Designing a nanobody against an Hpt domain protein

The target is an Hpt domain-containing protein from Phaeodactylibacter luteus. The site is mostly helical, mixing hydrophobic side chains with lysines, glutamates and serines.

Target sequence: MPAAKRLKPLPANCNGNITWPPKKGANKPKMSDFEHKKNVLFNLEDLAELVGGDTDMIREILALFLQETPQTLRYLNAAIEQEDYAAMYQAAHKLKSSLKLLKAEAALQLALQTEEEAKKPEERAVGKIRALARALEERTKETIGAIQQSGILQ

Starting nanobody sequence: QVQLAESGGGLVQAGGSLRLSCAASGRLDDFILLGWFRQAPGKERDFVAGIMLDYDARYYADSVKGRFTITRDNYKNTLYLQMDSLKPEDTAVYYCKGLRGGSSSVAATNVWGQGTLVTVSS

The two are predicted to dock like this:
Amino acid sequence: MPAAKRLKPLPANCNGNITWPPKKGANKPKMSDFEHKKNVLFNLEDLAELVGGDTDMIREILALFLQETPQTLRYLNAAIEQEDYAAMYQAAHKLKSSLKLLKAEAALQLALQTEEEAKKPEERAVGKIRALARALEERTKETIGAIQQSGILQ
Amino acid sequence: QVQLAESGGGLVQAGGSLRLSCAASGRLDDFILLGWFRQAPGKERDFVAGIMLDYDARYYADSVKGRFTITRDNYKNTLYLQMDSLKPEDTAVYYCKGLRGGSSSVAATNVWGQGTLVTVSS
């Protein structure tokens, strides 16, 4: 049990950028890489750094994300129906935190906007938040699917 | 800008206990992840324990499971590491590290503390 830091390689082949640790030969970023950042479904670099590259902990955190995120989205939708802006803010903040950790940029931007609208609601804010939440759910499900298809949790 | 400051290190006999503190100069709940790392003399820095704050989910390296407990106090903006059943192998400089979530226009940032020395004698 005490074998230090025995790490299984993470899959490198998925819709997300699974690059931790970099396998070899770091390439310089290109402008096209920069322009495609919004299409990244997930990237584990920040997560891996924070857990010292421990792949079992990465898997546990990803499994938690998959388990909890549908519940958080349901909570957000219920908060919208009740026009409960504090609950909307709470749900959007939780999604933002996990999506930022996973670098799921498209979903992250929608969570940020949802959080901002819920924090200082203007007239008709609930309609704006409902539209944002629909898009957020769609993009978050794409990230969930990419994680499931990556083989990381197997 | 937020800073992390560790304290509570010292000399302790094997089998003893210590509690480390990591005081944040800002709100603790702005962090996505907080954790403890340690660096023994001549070795690389190793993960010890971490917490995902929004999930209250705690993670421990195998070498410390059952002996160390990570906790927090949001009122005091402080992260704790309770270290029980200490062994000479636990001798290291212990560092607190966090990933702040940032605002809507700012990327997440890593924050490290300065470290606190723990020495466990036989």
């Amino acid at each position: 049990m005490p074998a230090a830091k025995r790490l299984k390689p993470l899959p490198a082949n998925c819709n997300g950028n699974i690059t931790w640790p970099p396998k070899k030969g770091a390439n310089k970023p290109k402008m096209s890489d920069f322009e495609h950042k919004k299409n990244v479904l997930f990237n584990l670099e920040d997560l891996a750094e924070l857990v010292g590259g421990d792949t079992d902990m990465i898997r546990e955190i990803l499994a938690l994300f998959l388990q909890e995120t549908p519940q958080t989205l349901r909570y957000l939708n219920a908060a919208i129906e009740q026009e409960d802006y504090a609950a909307m803010y709470q749900a959007a903040h939780k999604l933002k935190s996990s999506l930022k950790l996973l670098k799921a940029e498209a979903a992250l931007q929608l969570a940020l906007q949802t959080e901002e609208e819920a924090k200082k609601p203007e007239e008709r804010a609930v309609g704006k938040i409902r539209a944002l939440a629909r898009a957020l759910e769609e993009r978050t499900k794409e990230t969930i699917g990419a994680i499931q298809q990556s083989g990381i949790l197997q | 800008q937020v800073q992390l400051a560790e304290s509570g290190g010292g000399l302790v006999q094997a089998g003893g206990s210590l509690r480390l503190s990591c005081a944040a100069s800002g709100r603790l709940d702005d962090f996505i992840l907080l954790g403890w790392f340690r660096q023994a003399p001549g070795k690389e820095r190793d993960f010890v324990a971490g917490i995902m704050l929004d999930y209250d989910a705690r993670y421990y390296a195998d070498s410390v499971k059952g002996r160390f407990t990570i906790t927090r106090d949001n009122y005091k903006n402080t992260l704790y590491l309770q270290m029980d059943s200490l062994k000479p192998e636990d001798t290291a400089v212990y560092y607190c590290k966090g990933l702040r979530g940032g605002s809507s226009s700012v990327a997440a940032t890593n924050v490290w503390g300065q470290g606190t020395l723990v020495t466990v004698s036989s």

Structures and outcomes alike come from computation, not laboratory measurement. Numbering runs sequentially along each chain, not by an antibody scheme. Each design mutates the incumbent, the best nanobody so far. Mutated residues belong to the binder, and the residues they contact belong to the target.

1. Problem: Aspartate 54 to serine and tyrosine 55 to isoleucine alter CDR2, while leucine 99 to phenylalanine and serine 104 to tyrosine alter CDR3. Asp54 touches Lys94 and Ser97; Tyr55 touches Leu64, Glu68, Lys94 and Ser98; Leu99 meets Leu50; Ser104 meets Leu112 and Glu116. The claim is that predicted binding improves. Agree or disagree? Solution: Disagree; it is far worse. No reliable pose emerges, so the four mutations cannot be judged separately.

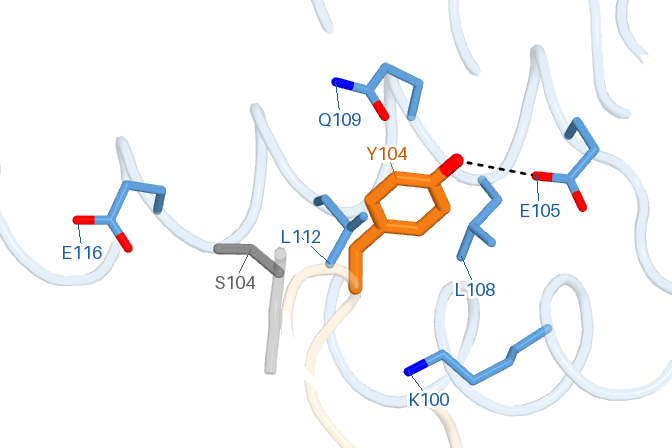
Serine 104 to tyrosine near target Leu112 and Glu116, with the old side chain gray, the new one orange and target residues blue. In every panel, a dashed line is a polar contact in that particular model; the text follows the consensus of the predictions, so the two can differ.

2. Problem: Take aspartate 54 to leucine, lysine 97 to threonine, serine 103 to lysine and serine 104 to asparagine. Asp54 and Ser104 hydrogen-bond to Ser97 and Glu116 respectively, Lys97 forms a salt bridge with Glu49, and Ser103 grazes Lys100 and Leu112. Does predicted binding go up, down or stay flat? Solution: Down, sharply, with no dependable pose. Giving up several polar partnerships at once may be responsible.

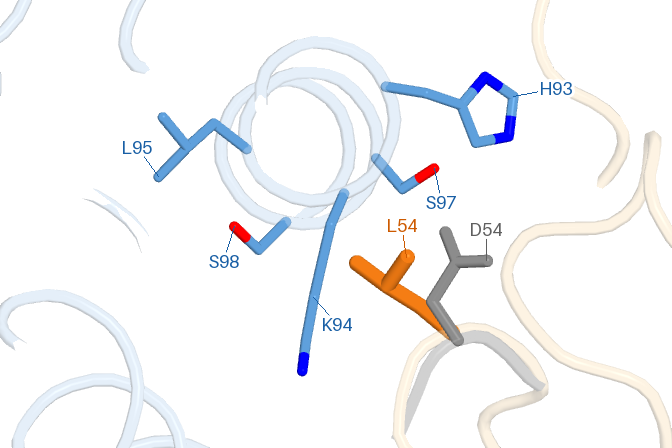
Aspartate 54 to leucine, laid onto the earlier pose, near target Lys94 and Ser97.

3. Problem: Isoleucine 32 to leucine changes a CDR1 residue resting on Ser97 and Lys100, and alanine 57 to isoleucine enlarges a CDR2 residue that brushes Leu64. Is harm to binding expected? Solution: Yes, the prediction is worse. Leu32 keeps both contacts and Ile57 settles against Leu64, but binder Asp54 leaves Lys94. The added bulk may disturb CDR2, though neither mutation is isolated.

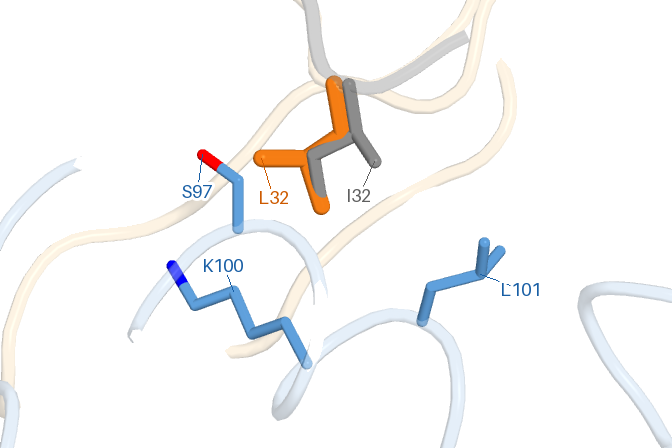
Isoleucine 32 to leucine beside target Ser97, Lys100 and Leu101.

4. Problem: Swap in aspartate 54 to glycine, tyrosine 55 to serine, alanine 57 to glycine and glycine 102 to proline. The first two positions contact the helix bearing Lys94, Ala57 skims Leu64, and Gly102 in CDR3 skims Lys96 and Lys100. Does the modelled hold change? Solution: Yes, it weakens greatly, and the placement becomes uncertain. Shrinking three CDR2 residues plausibly removes packing and loosens the loop.

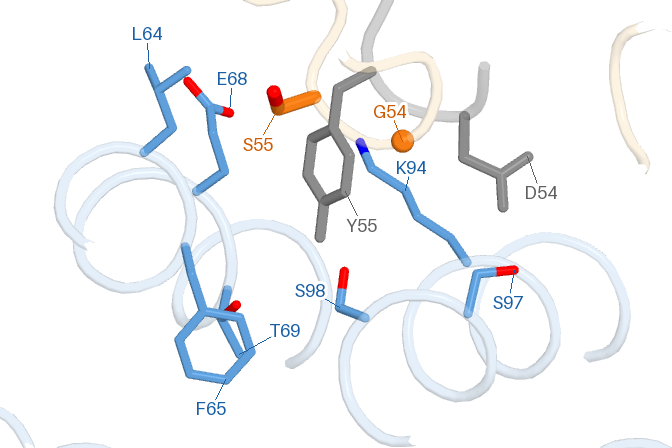
Tyrosine 55 to serine and aspartate 54 to glycine near target Leu64, Glu68, Lys94 and Ser98.

5. Problem: Now consider tyrosine 55 to isoleucine alone. Tyr55 lies against Leu64, Glu68 and Lys94 and hydrogen-bonds to Ser98. Would you expect a better or a worse binder? Solution: A far worse one in prediction, without a trustworthy pose. Isoleucine is hydrophobic but probably lacks the reach and flat face to span two helices. This mutation could by itself account for design 1.

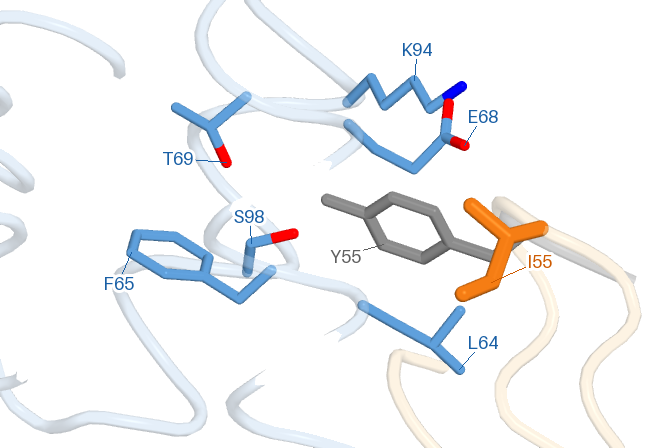
Tyrosine 55 to isoleucine amid target Leu64, Phe65, Glu68, Lys94 and Ser98.

6. Problem: Glycine 101 to aspartate and alanine 107 to glutamate add acids to CDR3. Gly101 hydrogen-bonds to Lys100 through its backbone, and Ala107 has no lasting partner. The claim is that predicted binding improves. Agree or disagree? Solution: Agree, and this becomes the incumbent. Asp101 forms salt bridges with Lys96 and Lys100, Glu107 grazes Lys100, and binder Ser105 gains a backbone hydrogen bond to Lys100. Complementing the positive patch probably helps, though the two mutations share the credit.

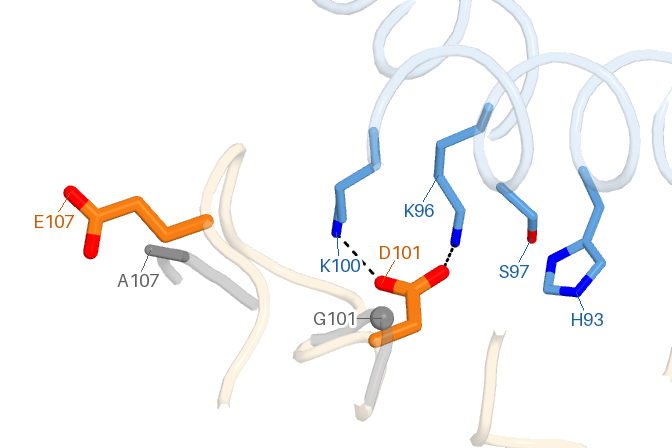
Glycine 101 to aspartate and alanine 107 to glutamate near target Lys96 and Lys100.

7. Problem: Tyrosine 59 to arginine replaces a CDR2 ring lying across Met57, Glu60 and Ile61. Is predicted binding up, down or flat? Solution: Down. Arg59 keeps Met57 and forms a salt bridge with Glu60, but loses Ile61. An exposed charge pair apparently does not repay the lost hydrophobic cover.

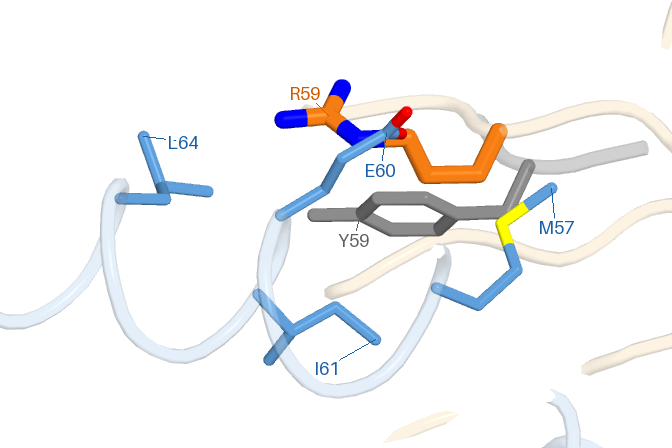
Tyrosine 59 to arginine beside target Met57, Glu60 and Ile61.

8. Problem: Combine isoleucine 32 to glycine, tyrosine 55 to threonine, tyrosine 59 to arginine and aspartate 101 to tyrosine. Ile32 touches Ser97, Lys100 and Leu101, both tyrosines rest on the helix bearing Ile61 and Leu64, and Asp101 pairs with Lys96 and Lys100. Is this likely to harm binding? Solution: Yes, the predicted loss is large, and the pose shifts. Gly32 loses steady contact, Thr55 keeps only Glu68, Arg59 again misses Ile61, and Tyr101 trades salt bridges for packing. Several anchors seem to go together.

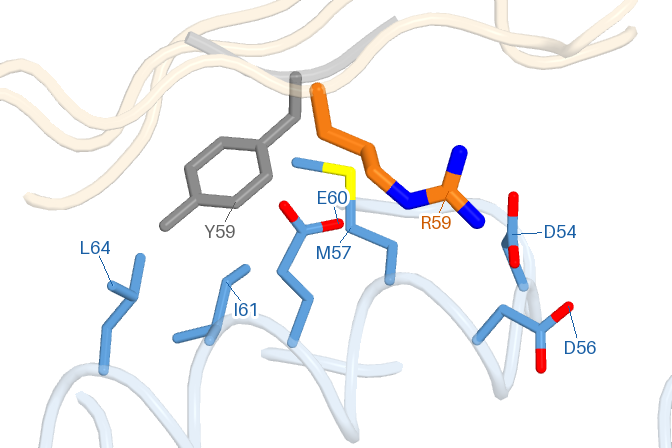
Tyrosine 59 to arginine near target Met57, Glu60 and Ile61.

9. Problem: With tyrosine 59 to threonine, a small side chain replaces the ring on Met57, Glu60 and Ile61. Does the modelled hold differ? Solution: Yes, it weakens. Thr59 reaches only Met57, and new hydrogen bonds to Glu49 elsewhere do not compensate. As with arginine, uncovering Ile61 may be the cost.

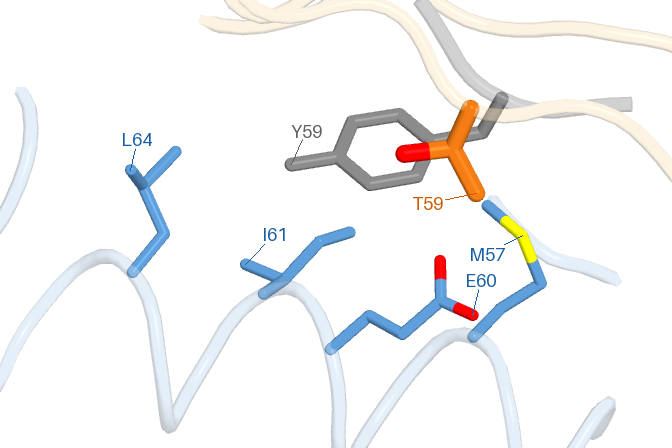
Tyrosine 59 to threonine near target Met57 and Ile61.

10. Problem: Aspartate 54 to glutamate and aspartate 101 to glutamate lengthen two acids. Asp54 hydrogen-bonds to Ser97, and Asp101 pairs with Lys96 and Lys100. Could you judge whether this makes a better or a worse binder? Solution: A worse one, as computed. Glu54 exchanges its hydrogen bond for contact with Lys94. Glu101 picks up Ser97 but keeps a salt bridge only with Lys96. With charge unchanged, length seems to matter at one or both positions.

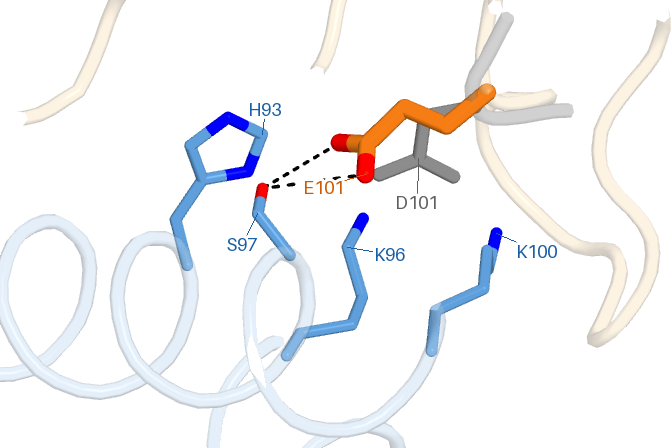
Aspartate 101 to glutamate near target Lys96, Ser97 and Lys100.

11. Problem: Leucine 33 to phenylalanine enlarges a CDR1 residue touching Leu50. The claim is that predicted binding improves. Agree or disagree? Solution: Agree, and it becomes the incumbent. Phe33 reaches both Leu50 and Val51, and framework Phe37 of the binder gains Gly52. The ring probably fills this hydrophobic patch more fully.

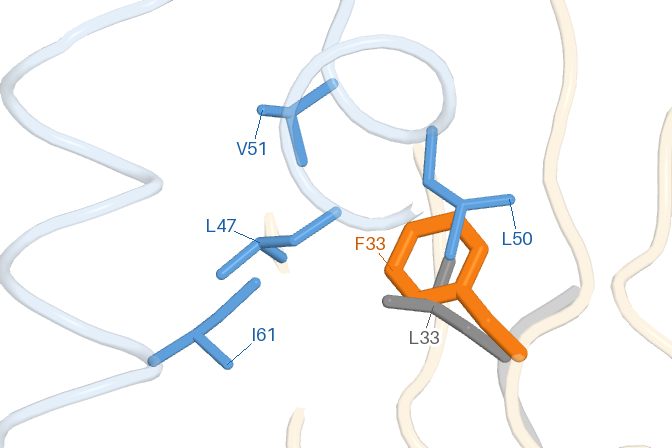
Leucine 33 to phenylalanine beside target Leu50 and Val51.

12. Problem: Take isoleucine 32 to leucine, methionine 52 to valine, aspartate 54 to phenylalanine and valine 106 to proline. Ile32 touches Ser97, Lys100 and Leu101; Met52 touches Ile61 and Leu101; Asp54 meets Lys94 and Ser97; Val106 meets Leu108 and Leu112. Is predicted binding up, down or flat? Solution: Up, and all four carry forward. Phe54 lies on Ser97, Ser98 and Leu101, while binder Tyr55 gains Phe65 and gives up its Ser98 hydrogen bond. Val52 keeps its partners, whereas Leu32 and Pro106 drop Leu101 and Leu108 respectively. Neighboring rings may pack better than the polar arrangement, but no mutation is isolated.

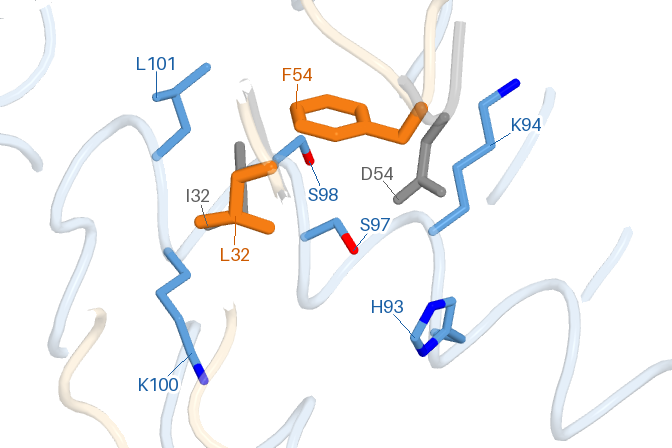
Aspartate 54 to phenylalanine and isoleucine 32 to leucine near target Ser97, Ser98, Lys100 and Leu101.

13. Problem: Tyrosine 59 to serine removes the ring on Met57, Glu60 and Ile61, and lysine 97 to arginine changes the partner of Glu49 and Leu50. Is harm to binding expected? Solution: Yes, the prediction worsens. Arg97 preserves both contacts. Ser59 keeps Met57 and hydrogen-bonds to the target's Asp54, but leaves Glu60 and Ile61. Earlier results make the missing ring the likelier cause.

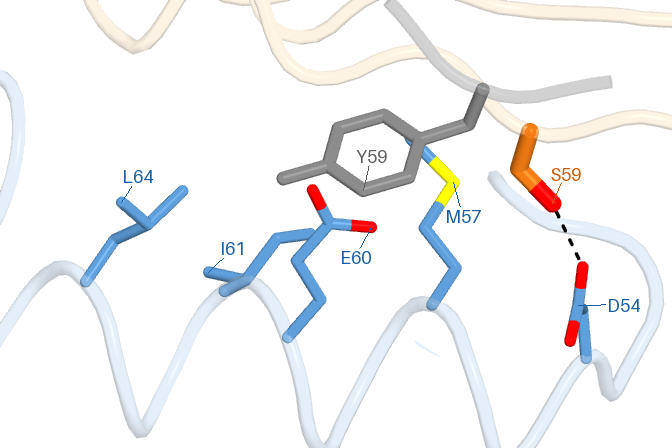
Tyrosine 59 to serine near target Asp54, Met57 and Ile61.

14. Problem: Phenylalanine 54 to tyrosine adds a hydroxyl to the ring on Ser97, Ser98 and Leu101. Tyrosine 59 to phenylalanine removes one from the ring on Met57, Glu60 and Ile61. Does the modelled hold change? Solution: Yes, it slackens. Phe59 keeps its contacts, but Tyr54 hydrogen-bonds to Thr72 and leaves Ser97 and Leu101 for Lys94. Binder Tyr55 loses Phe65 and Lys94. The new hydroxyl may pull the ring out of place, although the lost one could also matter.

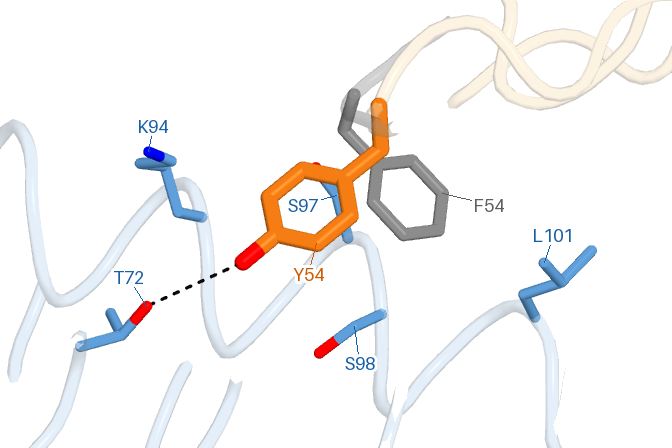
Phenylalanine 54 to tyrosine among target Thr72, Lys94, Ser98 and Leu101.

15. Problem: Serine 103 to aspartate puts an acid where CDR3 brushes Lys96, Lys100, Leu112 and Glu115. Would you expect a better or a worse binder? Solution: Neither; predicted binding is comparable, and the incumbent stays. Asp103 only skims the lysines and Leu112, apparently too distant for a salt bridge.

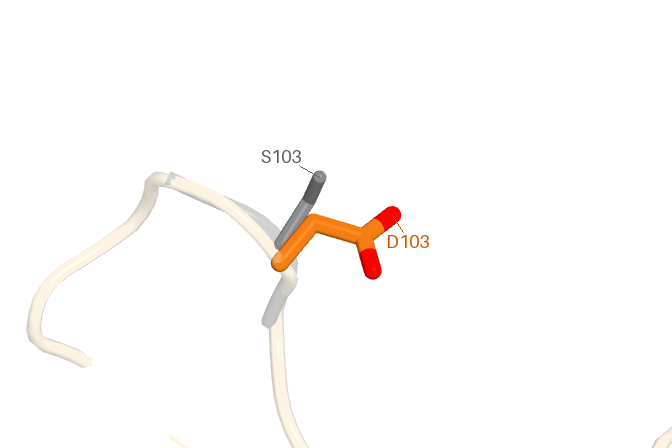
Serine 103 to aspartate, with no target residue close enough to draw.

16. Problem: Serine 105 to arginine changes a CDR3 residue whose backbone hydrogen-bonds to Lys100. The claim is that predicted binding improves. Agree or disagree? Solution: Disagree; it is about equal, and the incumbent stays. Arg105 retains the bond, which presumably depends little on the side chain.

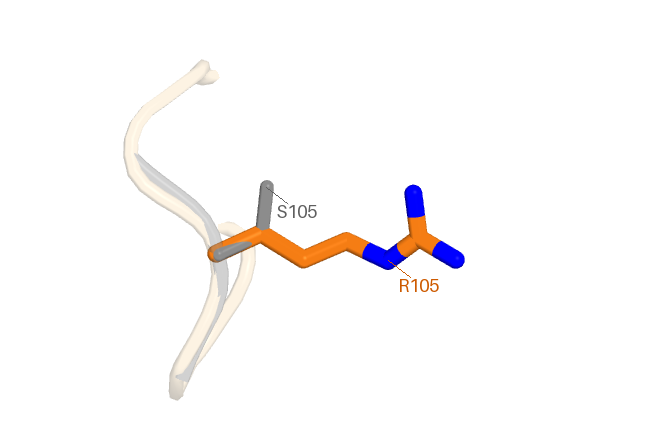
Serine 105 to arginine, with no target residue near enough to show.

The best overall is design 12, which also carries the mutations of designs 6 and 11. It is predicted to bind far better than the start, with a confidently modelled interface.

Final sequence: QVQLAESGGGLVQAGGSLRLSCAASGRLDDFLFLGWFRQAPGKERDFVAGIVLFYDARYYADSVKGRFTITRDNYKNTLYLQMDSLKPEDTAVYYCKGLRDGSSSPEATNVWGQGTLVTVSS

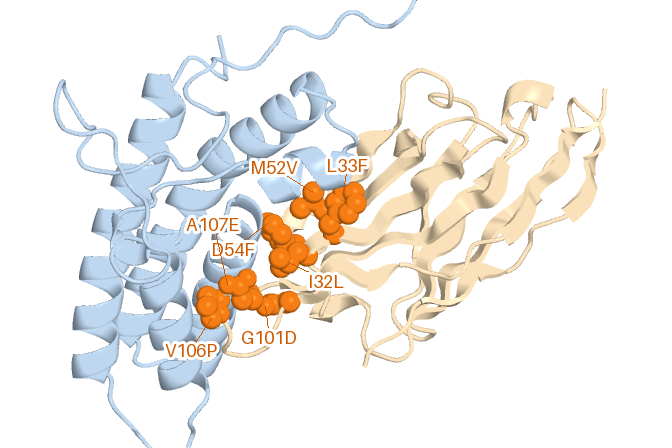
The final complex, with the target pale blue, the binder pale orange and side chains that differ from the start as orange spheres.

The predictions favor aromatic cover of this target's hydrophobic surface. Binder Tyr55 spans target Leu64, Phe65, Glu68 and Lys94; binder Tyr59 covers Met57, Glu60 and Ile61; and binder Phe33 joins Phe37 and Leu99 on target Leu50. Binder Phe54 and Val52, adopted within a group of mutations, meet target Leu101.

Around this core, they favor closely matched charges: binder Asp101 against Lys96 and Lys100, Glu107 against Lys37, Lys97 against Glu49, and Asp62 against Lys5. Binder positions 103 and 105 each tolerate the charge tried there, without gain. The predictions argue against giving up the rings at 55 or 59, even for a salt bridge at 59. More tentatively, since these mutations come paired with others, they disfavor a longer acid at 101 and tyrosine at 54.